Mutations of a minibinder against a Pseudomonadota transcriptional regulator

The target was a transcriptional regulator from Pseudomonadota.

Target sequence, possibly a single domain: MTEQRNDTTAKARGVFRSSDVMAAAYGIGHRYNASELARLMGRKPGEFCKKLNPDCDDRHITLAEAVAITELTGDNAILEAWSASRGKVLVELPASVVSDDDLVEQVLLAQAVFGSLMQAIHDARADGIIDRMEHGQIARIGTQVAEHVLGLISTTAVNVRQLPASASK

Starting minibinder sequence: SFFEILKQLIRIMIRILRQLLKIFKNSSDPNKKIIGRLLRRFLRRMSEVLKEIEEIEREEERRR

The predicted pose of the binder on its target:
Amino acid sequence: MTEQRNDTTAKARGVFRSSDVMAAAYGIGHRYNASELARLMGRKPGEFCKKLNPDCDDRHITLAEAVAITELTGDNAILEAWSASRGKVLVELPASVVSDDDLVEQVLLAQAVFGSLMQAIHDARADGIIDRMEHGQIARIGTQVAEHVLGLISTTAVNVRQLPASASK
Amino acid sequence: SFFEILKQLIRIMIRILRQLLKIFKNSSDPNKKIIGRLLRRFLRRMSEVLKEIEEIEREEERRR
């Protein structure tokens, strides 16, 4: 264990969010064969592999390359890492055209998941002390409720103009 | 704290649902009126849970 092995720790403290995004890009290159991705993008494989290497400080992928490997693979790890570093959550948007009957069903589903959240809180309170597992379950269900509520916005996207994520802050 | 994060999520969802309600409460369409009533009920439930969480926090604070 040398000080060079701990270089990522110093970078994480100073540029933690950036290194998480670069690690995600490296992971995509590992999972989907960086040389093949480079060929699909018309890049030299050796050059592109250097851009993904987290130990190579003078070479980084461009934003266009990050978008391209995301689109080629369908893997959102870069977006997820960046969103997490900004305190944001990615939510899958449903189809934008939905009948009123479908919207009623989606509201009822969101209410049902919220009922599960209420039940989880009630059950955790009955034990008197909310442990770590109960906290995790409540957080997971709360996230599911939020995803359903955001899905309602996407279903009616033309009429819901108030809350792009950055504007709400 | 854990409950603060949960309260923030619920407050954001309440804000979103109020905006959705504006779309539907002024409609003469019977189906959109049903959606408006369901959204109002949902908002009430969320507000009640938020108050429940605040009461839990007050009880925990008194026990320290």

However believable they seem, the structures and binding effects described here were computed rather than measured.

The first trial paired Phe2→Ile with Leu17→Ala in the binder and was inferior by the score, leaving the starting design as the incumbent, the best so far. Phe2, in the N-terminal loop, had rested on the target's His135 and Ile138, and Leu17, in the first helix, on its Val149. The variant could not be placed reliably. Alanine may have left Val149 poorly covered, although the two effects could not be separated.

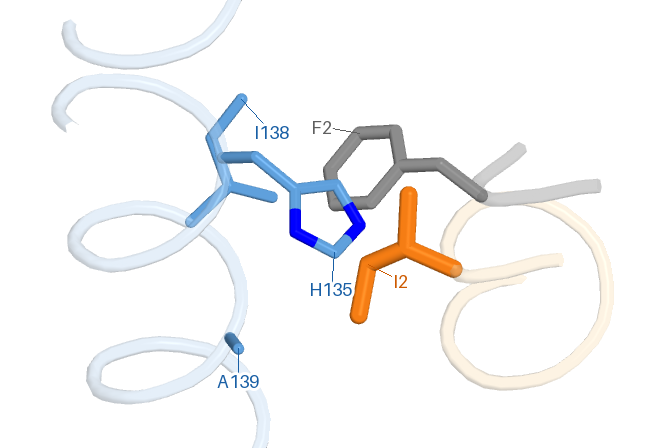
Phe2→Ile, with the old side chain in gray, the new one in orange and target residues His135, Ile138 and Ala139 in blue. In every panel, a dashed line is a polar contact in that particular model; the text counts only contacts that most of the models share.

Leu17→Asn with Ile35→Leu was predicted to diminish binding. Ile35, in the binder's second helix, had lain against the target's Leu103 and Val104. No dependable complex emerged, so the cause was uncertain: a polar amide would suit the target's Val149 poorly, and leucine's different branching might also have disturbed the fit.

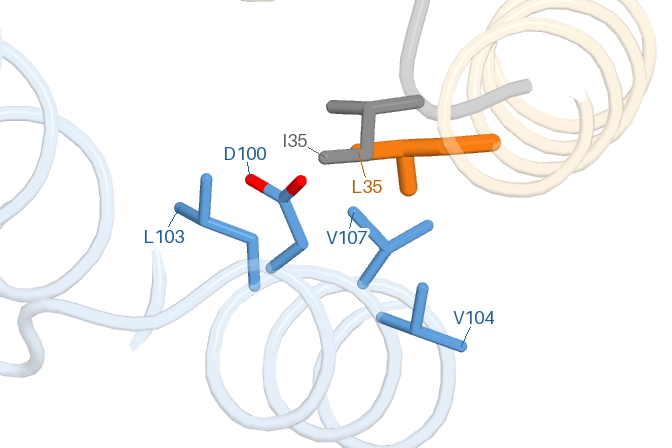
Ile35→Leu with target residues Leu103, Val104 and Val107.

Made alone, Met13→Val had a negative predicted effect. Methionine had extended from the first helix to the target's Val145, Ala146 and Val149, and without it the binding mode was uncertain. Valine is also hydrophobic, so its shorter reach or weaker preference for helices was the likelier problem.

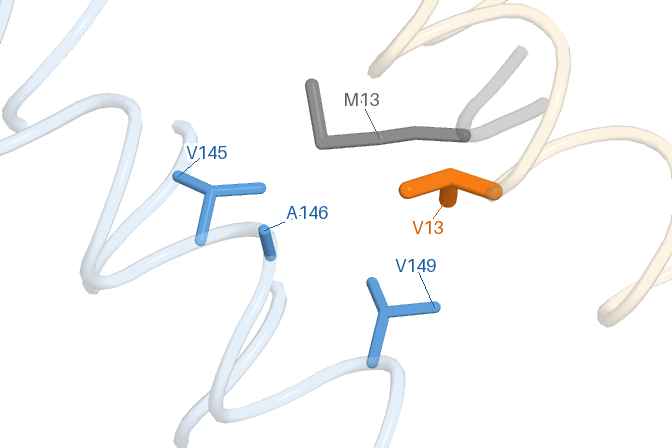
Met13→Val with target residues Val145, Ala146 and Val149.

The combination of Phe42→Leu and Ile56→Phe was inferior by the score. In the incumbent's second helix, Phe42 sat among the target's Ala110, Gln111, Phe114 and Val149, while Ile56 leaned on its Arg125. The variant had no trustworthy placement. Leucine may have underfilled the first site, or phenylalanine crowded the second.

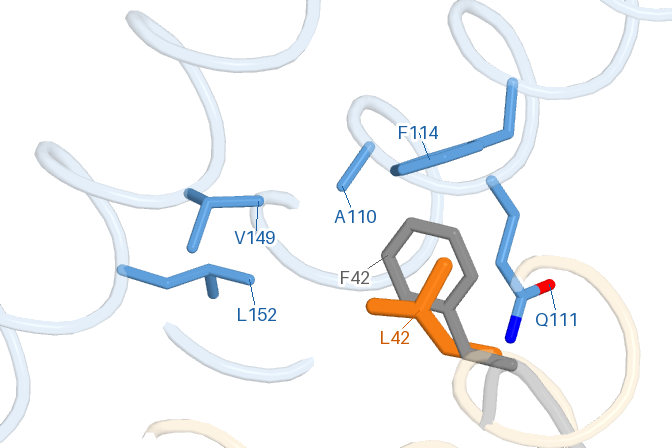
Phe42→Leu with target residues Ala110, Gln111, Phe114 and Val149.

For Phe3→Glu with Arg41→Tyr, the predicted effect was negative. The binder's Phe3 had covered the target's Ile130, whereas Arg41 only grazed the target's Gln111. New contacts could not be assigned, but a carboxylate would plausibly be a poor partner for isoleucine.

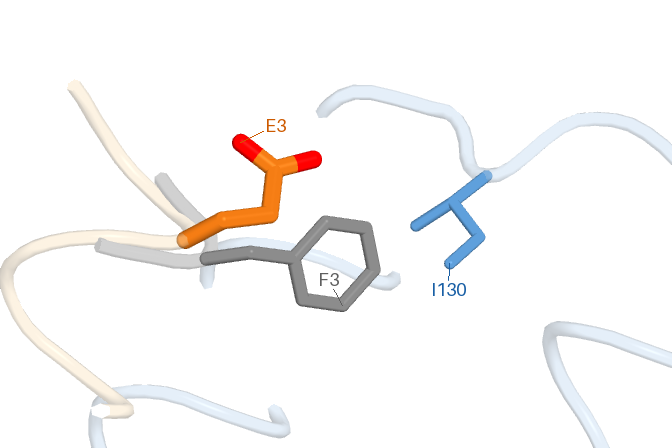
Phe3→Glu, with the variant laid onto the earlier design's pose, beside target residue Ile130.

Phe3→Tyr and Phe42→Gln together were predicted to diminish binding. Both added polarity where phenylalanine had met hydrophobic target residues, Ile130 in one case and Phe114 and Val149 in the other. Losing the ring at binder position 42 was the more drastic change, but the complex was too uncertain to assign blame.

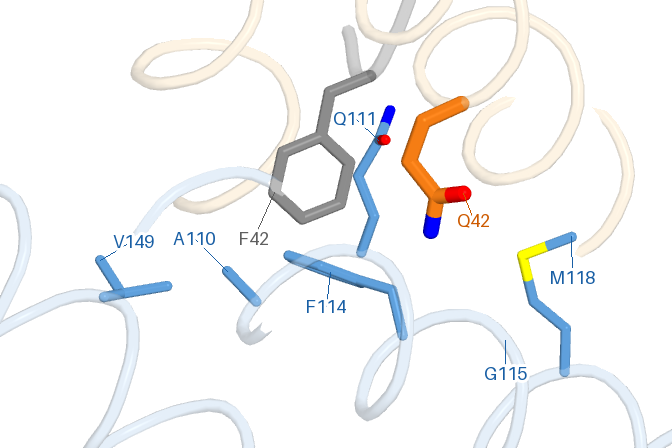
Phe42→Gln with target residues Gln111, Phe114 and Val149.

Ile23→Arg with Arg41→Gln was far superior by the score, and this variant became the incumbent. Where Ile23 had scarcely reached the target's Thr156, arginine lay against that residue and hydrogen-bonded to its backbone. The binder's Gln41 made no steady contact, and its Asn31 no longer rested on the target's Asp100. A long hydrogen-bond donor may have secured the first helix, although removing the charge at binder position 41 could also have contributed.

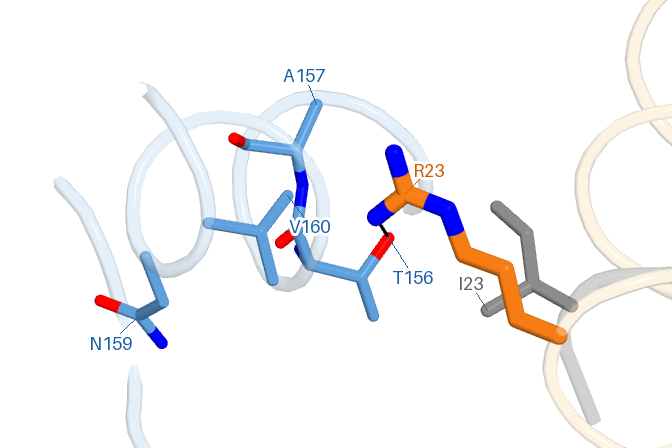
Ile23→Arg with target residues Thr156, Ala157, Asn159 and Val160.

Against this new incumbent, Arg23→Tyr with Phe24→Leu had a negative predicted effect. Neither replacement held a steady contact, so the hydrogen bond to the target's Thr156 and Phe24's packing against the target's Leu103 both disappeared. These losses probably outweighed a new contact between the binder's Arg45 and the target's Met118.

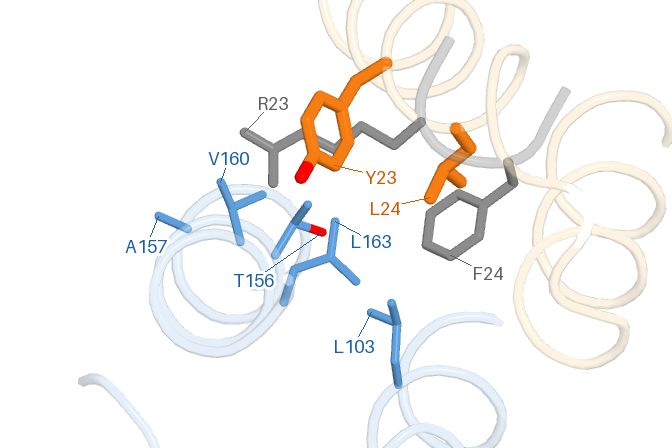
Arg23→Tyr and Phe24→Leu with target residues Leu103 and Thr156.

Leu17→Phe with Val49→Leu was predicted to diminish binding greatly. Both enlarged side chains that already met the target, Leu17 at its Val149 and Val49 at its Phe114 and Met118. Overcrowding was a reasonable inference, though there was no reliable structure to show it.

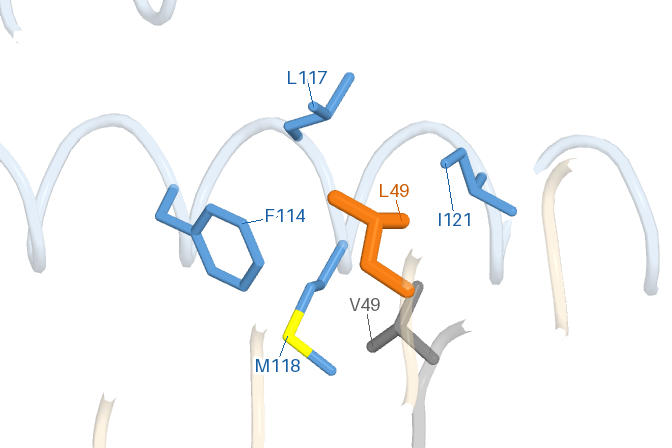
Val49→Leu with target residues Phe114 and Met118.

Met13→Val and Ile56→Phe were then tried together and proved far inferior by the score. The original residues had engaged the target's Val145, Ala146 and Val149 patch and its Arg125, respectively, and the variant's position was unresolved. The result agreed with that of Met13→Val alone, leaving the share of Ile56→Phe unknown.

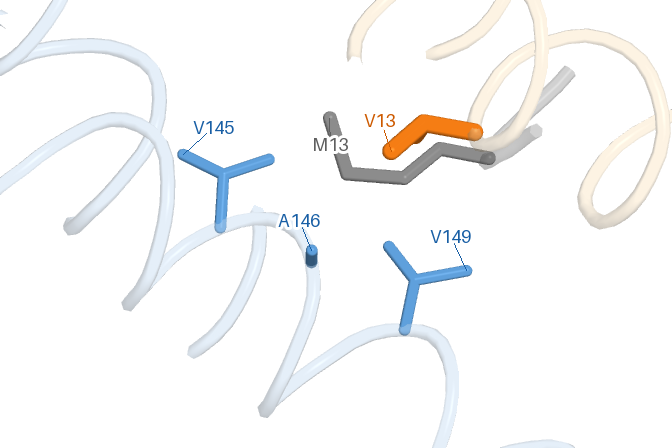
Met13→Val beside the target's Val145, Ala146 and Val149.

The predicted effect of Ile16→Arg with Leu17→Asn was strongly negative. Both original residues had touched the target's Val149, and Ile16 also reached its Ile153. No convincing complex was obtained, presumably because burying a charge and an amide on this nonpolar surface would strip them of water without supplying new partners.

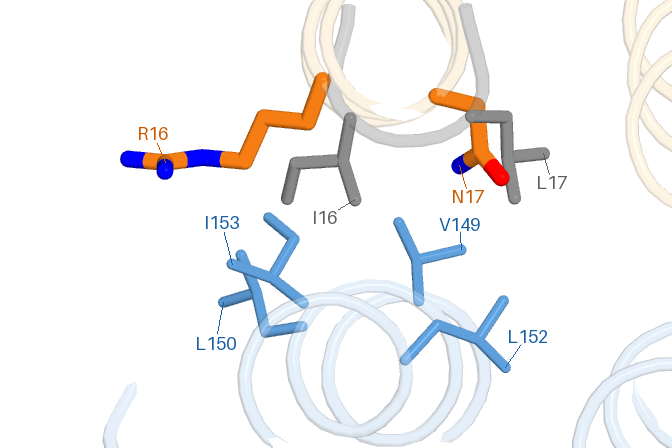
Ile16→Arg and Leu17→Asn with target residues Val149 and Ile153.

Phe2→Asn with Ile5→Arg was predicted to boost binding, and both mutations were carried forward. Asn2 rested on the target's His135, as phenylalanine had, and Arg5, like isoleucine, only brushed its Val89. The contacts did not explain the gain, but they suggested that neither binder position needed to be hydrophobic.

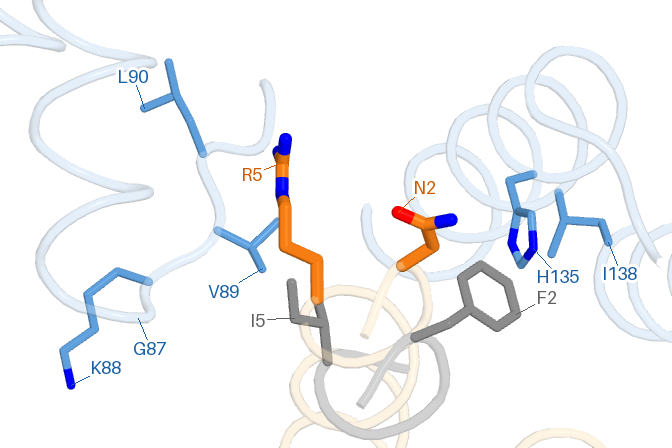
Phe2→Asn and Ile5→Arg with target residues Val89 and His135.

Asn31→Arg with Leu38→Gln had an essentially neutral predicted effect, and the incumbent was retained. Unlike Asn31, which merely skimmed the target's Val104, Arg31 lay against its Asp100 and formed a salt bridge with its Asp101. Gln38 kept contact with the target's Leu108 and hydrogen-bonded to its Gln111, but lost its Val107. The binder's Asp29 also came close to the like-charged target Asp100, and binder Leu9 left target Val89. Gains and losses may have cancelled.

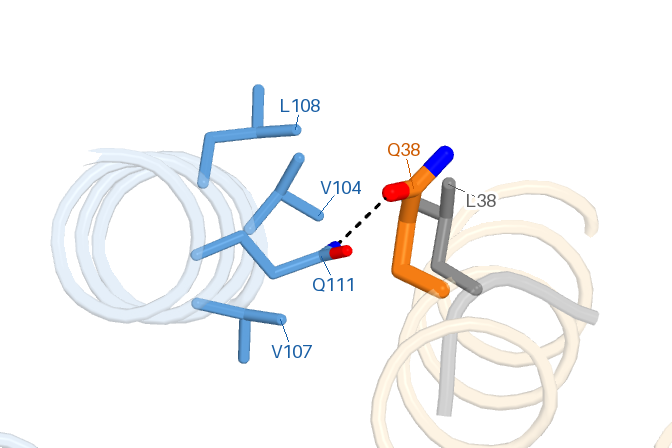
Leu38→Gln with target residues Val107, Leu108 and Gln111.

The variant carrying Phe3→Tyr and Leu6→Tyr was inferior by the score. Tyr6 gave up leucine's contact with the target's Leu117 for its Ile121, His135 and Ile138, hydrogen-bonding to the histidine. Tyr3 kept the target's Ile130 but exchanged its His135 and Ile138 for its Arg125, which in turn swapped a salt bridge from the binder's Glu52 to Glu60. The bulkier Tyr6 may have displaced its neighbour, at a cost that new contacts from binder Ile10 and Met13 to target Phe114 did not repay.

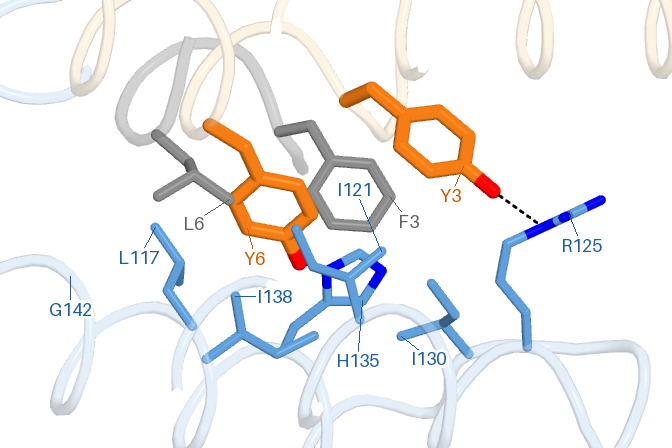
Leu6→Tyr and Phe3→Tyr with target residues Leu117, Ile130, His135 and Ile138.

Phe3→Leu with Arg45→Tyr was predicted to diminish binding sharply. Phe3 had spanned the target's Ile130, His135 and Ile138, of which leucine retained only His135. Tyr45 met the target's Phe114 just as arginine had. Reduced coverage at binder position 3 was the more visible explanation, even though binder Asn2 gained a contact with target Ala139 and binder Glu60 a hydrogen bond to target His135.

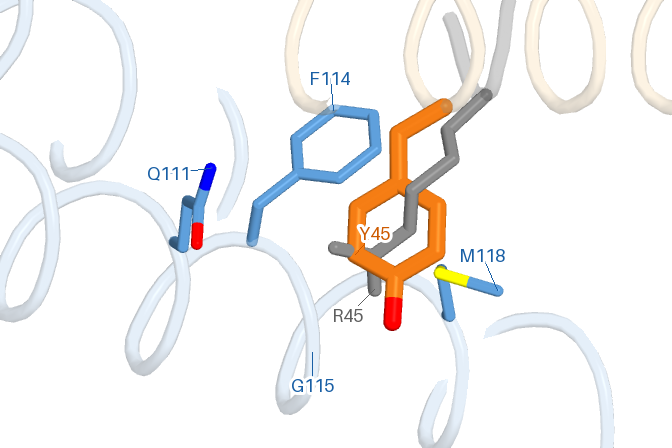
Arg45→Tyr with target residues Gln111, Phe114 and Met118.

Glu59→Arg with Glu60→Tyr was far inferior by the score. The first mutation replaced a salt bridge to the target's Arg125 with two neighbouring positive charges. Tyr60 settled against the target's Ile130, which glutamate had hardly reached, and hydrogen-bonded to its backbone. The charge reversal probably cost more than these added contacts returned.

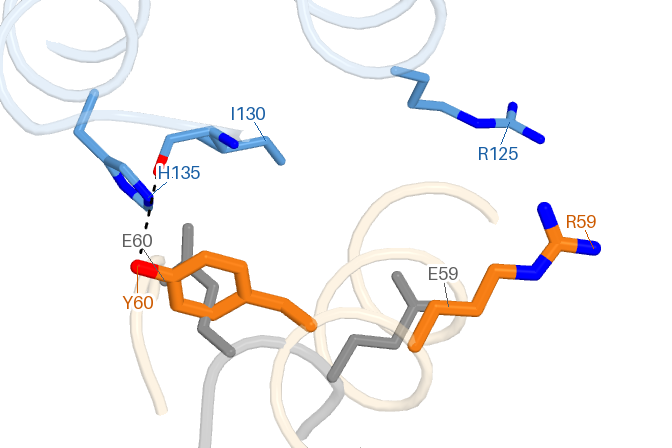
Glu60→Tyr and Glu59→Arg with target residues Arg125, Ile130 and His135.

For Met13→Phe with Glu52→Asp, the predicted effect was large and negative. The variant could not be positioned with confidence. A rigid ring may have fitted the target's Val145, Ala146 and Val149 less well than flexible methionine, while the shorter aspartate may have missed the salt bridge that Glu52 made to the target's Arg125.

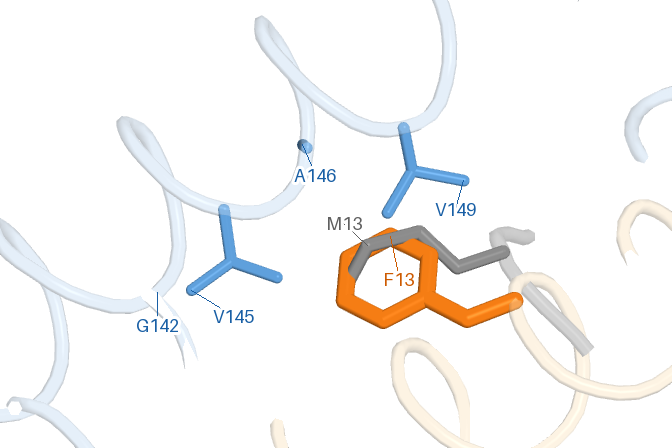
Met13→Phe with target residues Gly142, Val145, Ala146 and Val149.

The single mutation Val49→Gly had a positive predicted effect and was kept. Glycine made only glancing contact with the target's Phe114 and Met118, where valine had been seated. However, the binder's Ile10 now reached Phe114, and its Glu52 and Ile53 reached Met118. Binder Leu38 lost target Val107, binder Arg45 lost target Phe114, and the salt bridge from binder Glu52 to target Arg125 broke. Glycine usually destabilizes helices, but removing this side chain may have let the surrounding residues settle closer to the target.

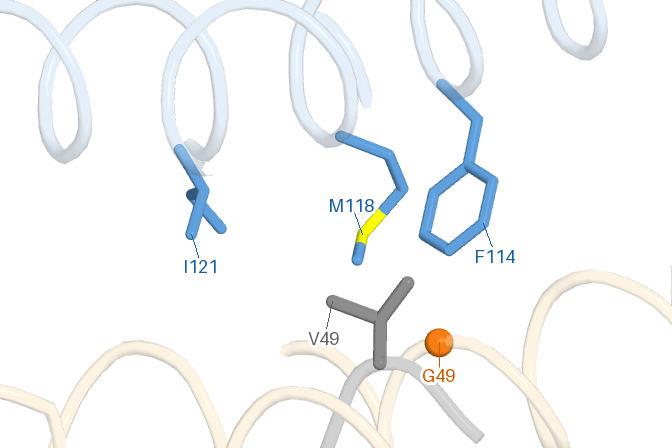
Val49→Gly with target residues Phe114, Met118 and Ile121.

This last incumbent was the best design overall. It carried Phe2→Asn, Ile5→Arg, Ile23→Arg, Arg41→Gln and Val49→Gly, was far superior to the start by the score, and had a confidently predicted interface.

Final sequence: SNFERLKQLIRIMIRILRQLLKRFKNSSDPNKKIIGRLLRQFLRRMSEGLKEIEEIEREEERRR

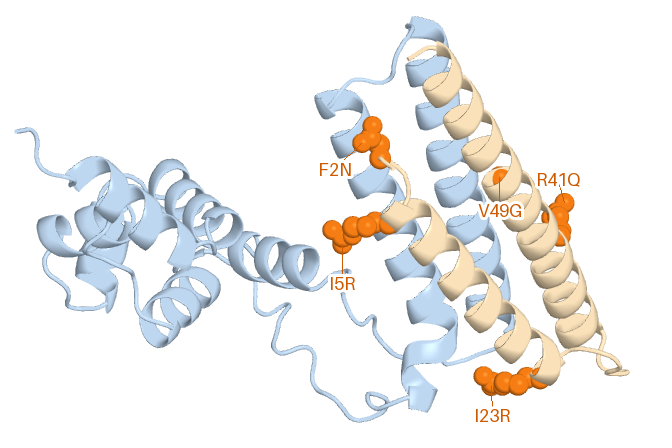
The final complex, with the target in pale blue, the binder in pale orange and side chains that differ from the start as orange spheres.

Overall, the predictions favored a closely fitted hydrophobic face across both binder helices. Met13, Ile16, Leu17 and Leu20 covered the target's surface from Val145 to Ile153. The binder's Ile10, Phe42 and Met46 gathered around target Phe114, and its Phe24, Ile35, Leu38 and Leu39 met the target's stretch from Leu103 to Leu108. The preferred binder residues were phenylalanine at 3 and 42, flexible methionine at 13, medium aliphatic side chains at 6, 16 and 17, and glycine at 49, although only positions 13 and 49 were tested alone.

Around this face, the predictions favored polar binder residues: an acid at 59 opposite target Arg125, Lys32 opposite target Asp100, and Gln41 and Arg45, which both hydrogen-bonded to target Gln111 in the final complex. Binder positions 2 and 5 accepted polar side chains. Arg23 arrived with Gln41 in the largest gain, though its bond to target Thr156 was not among the final contacts. The changes to avoid, judged mostly from paired mutations, were polar groups within the hydrophobic face, smaller or bulkier residues at binder positions 13 and 17, and a positive charge facing the target's Arg125.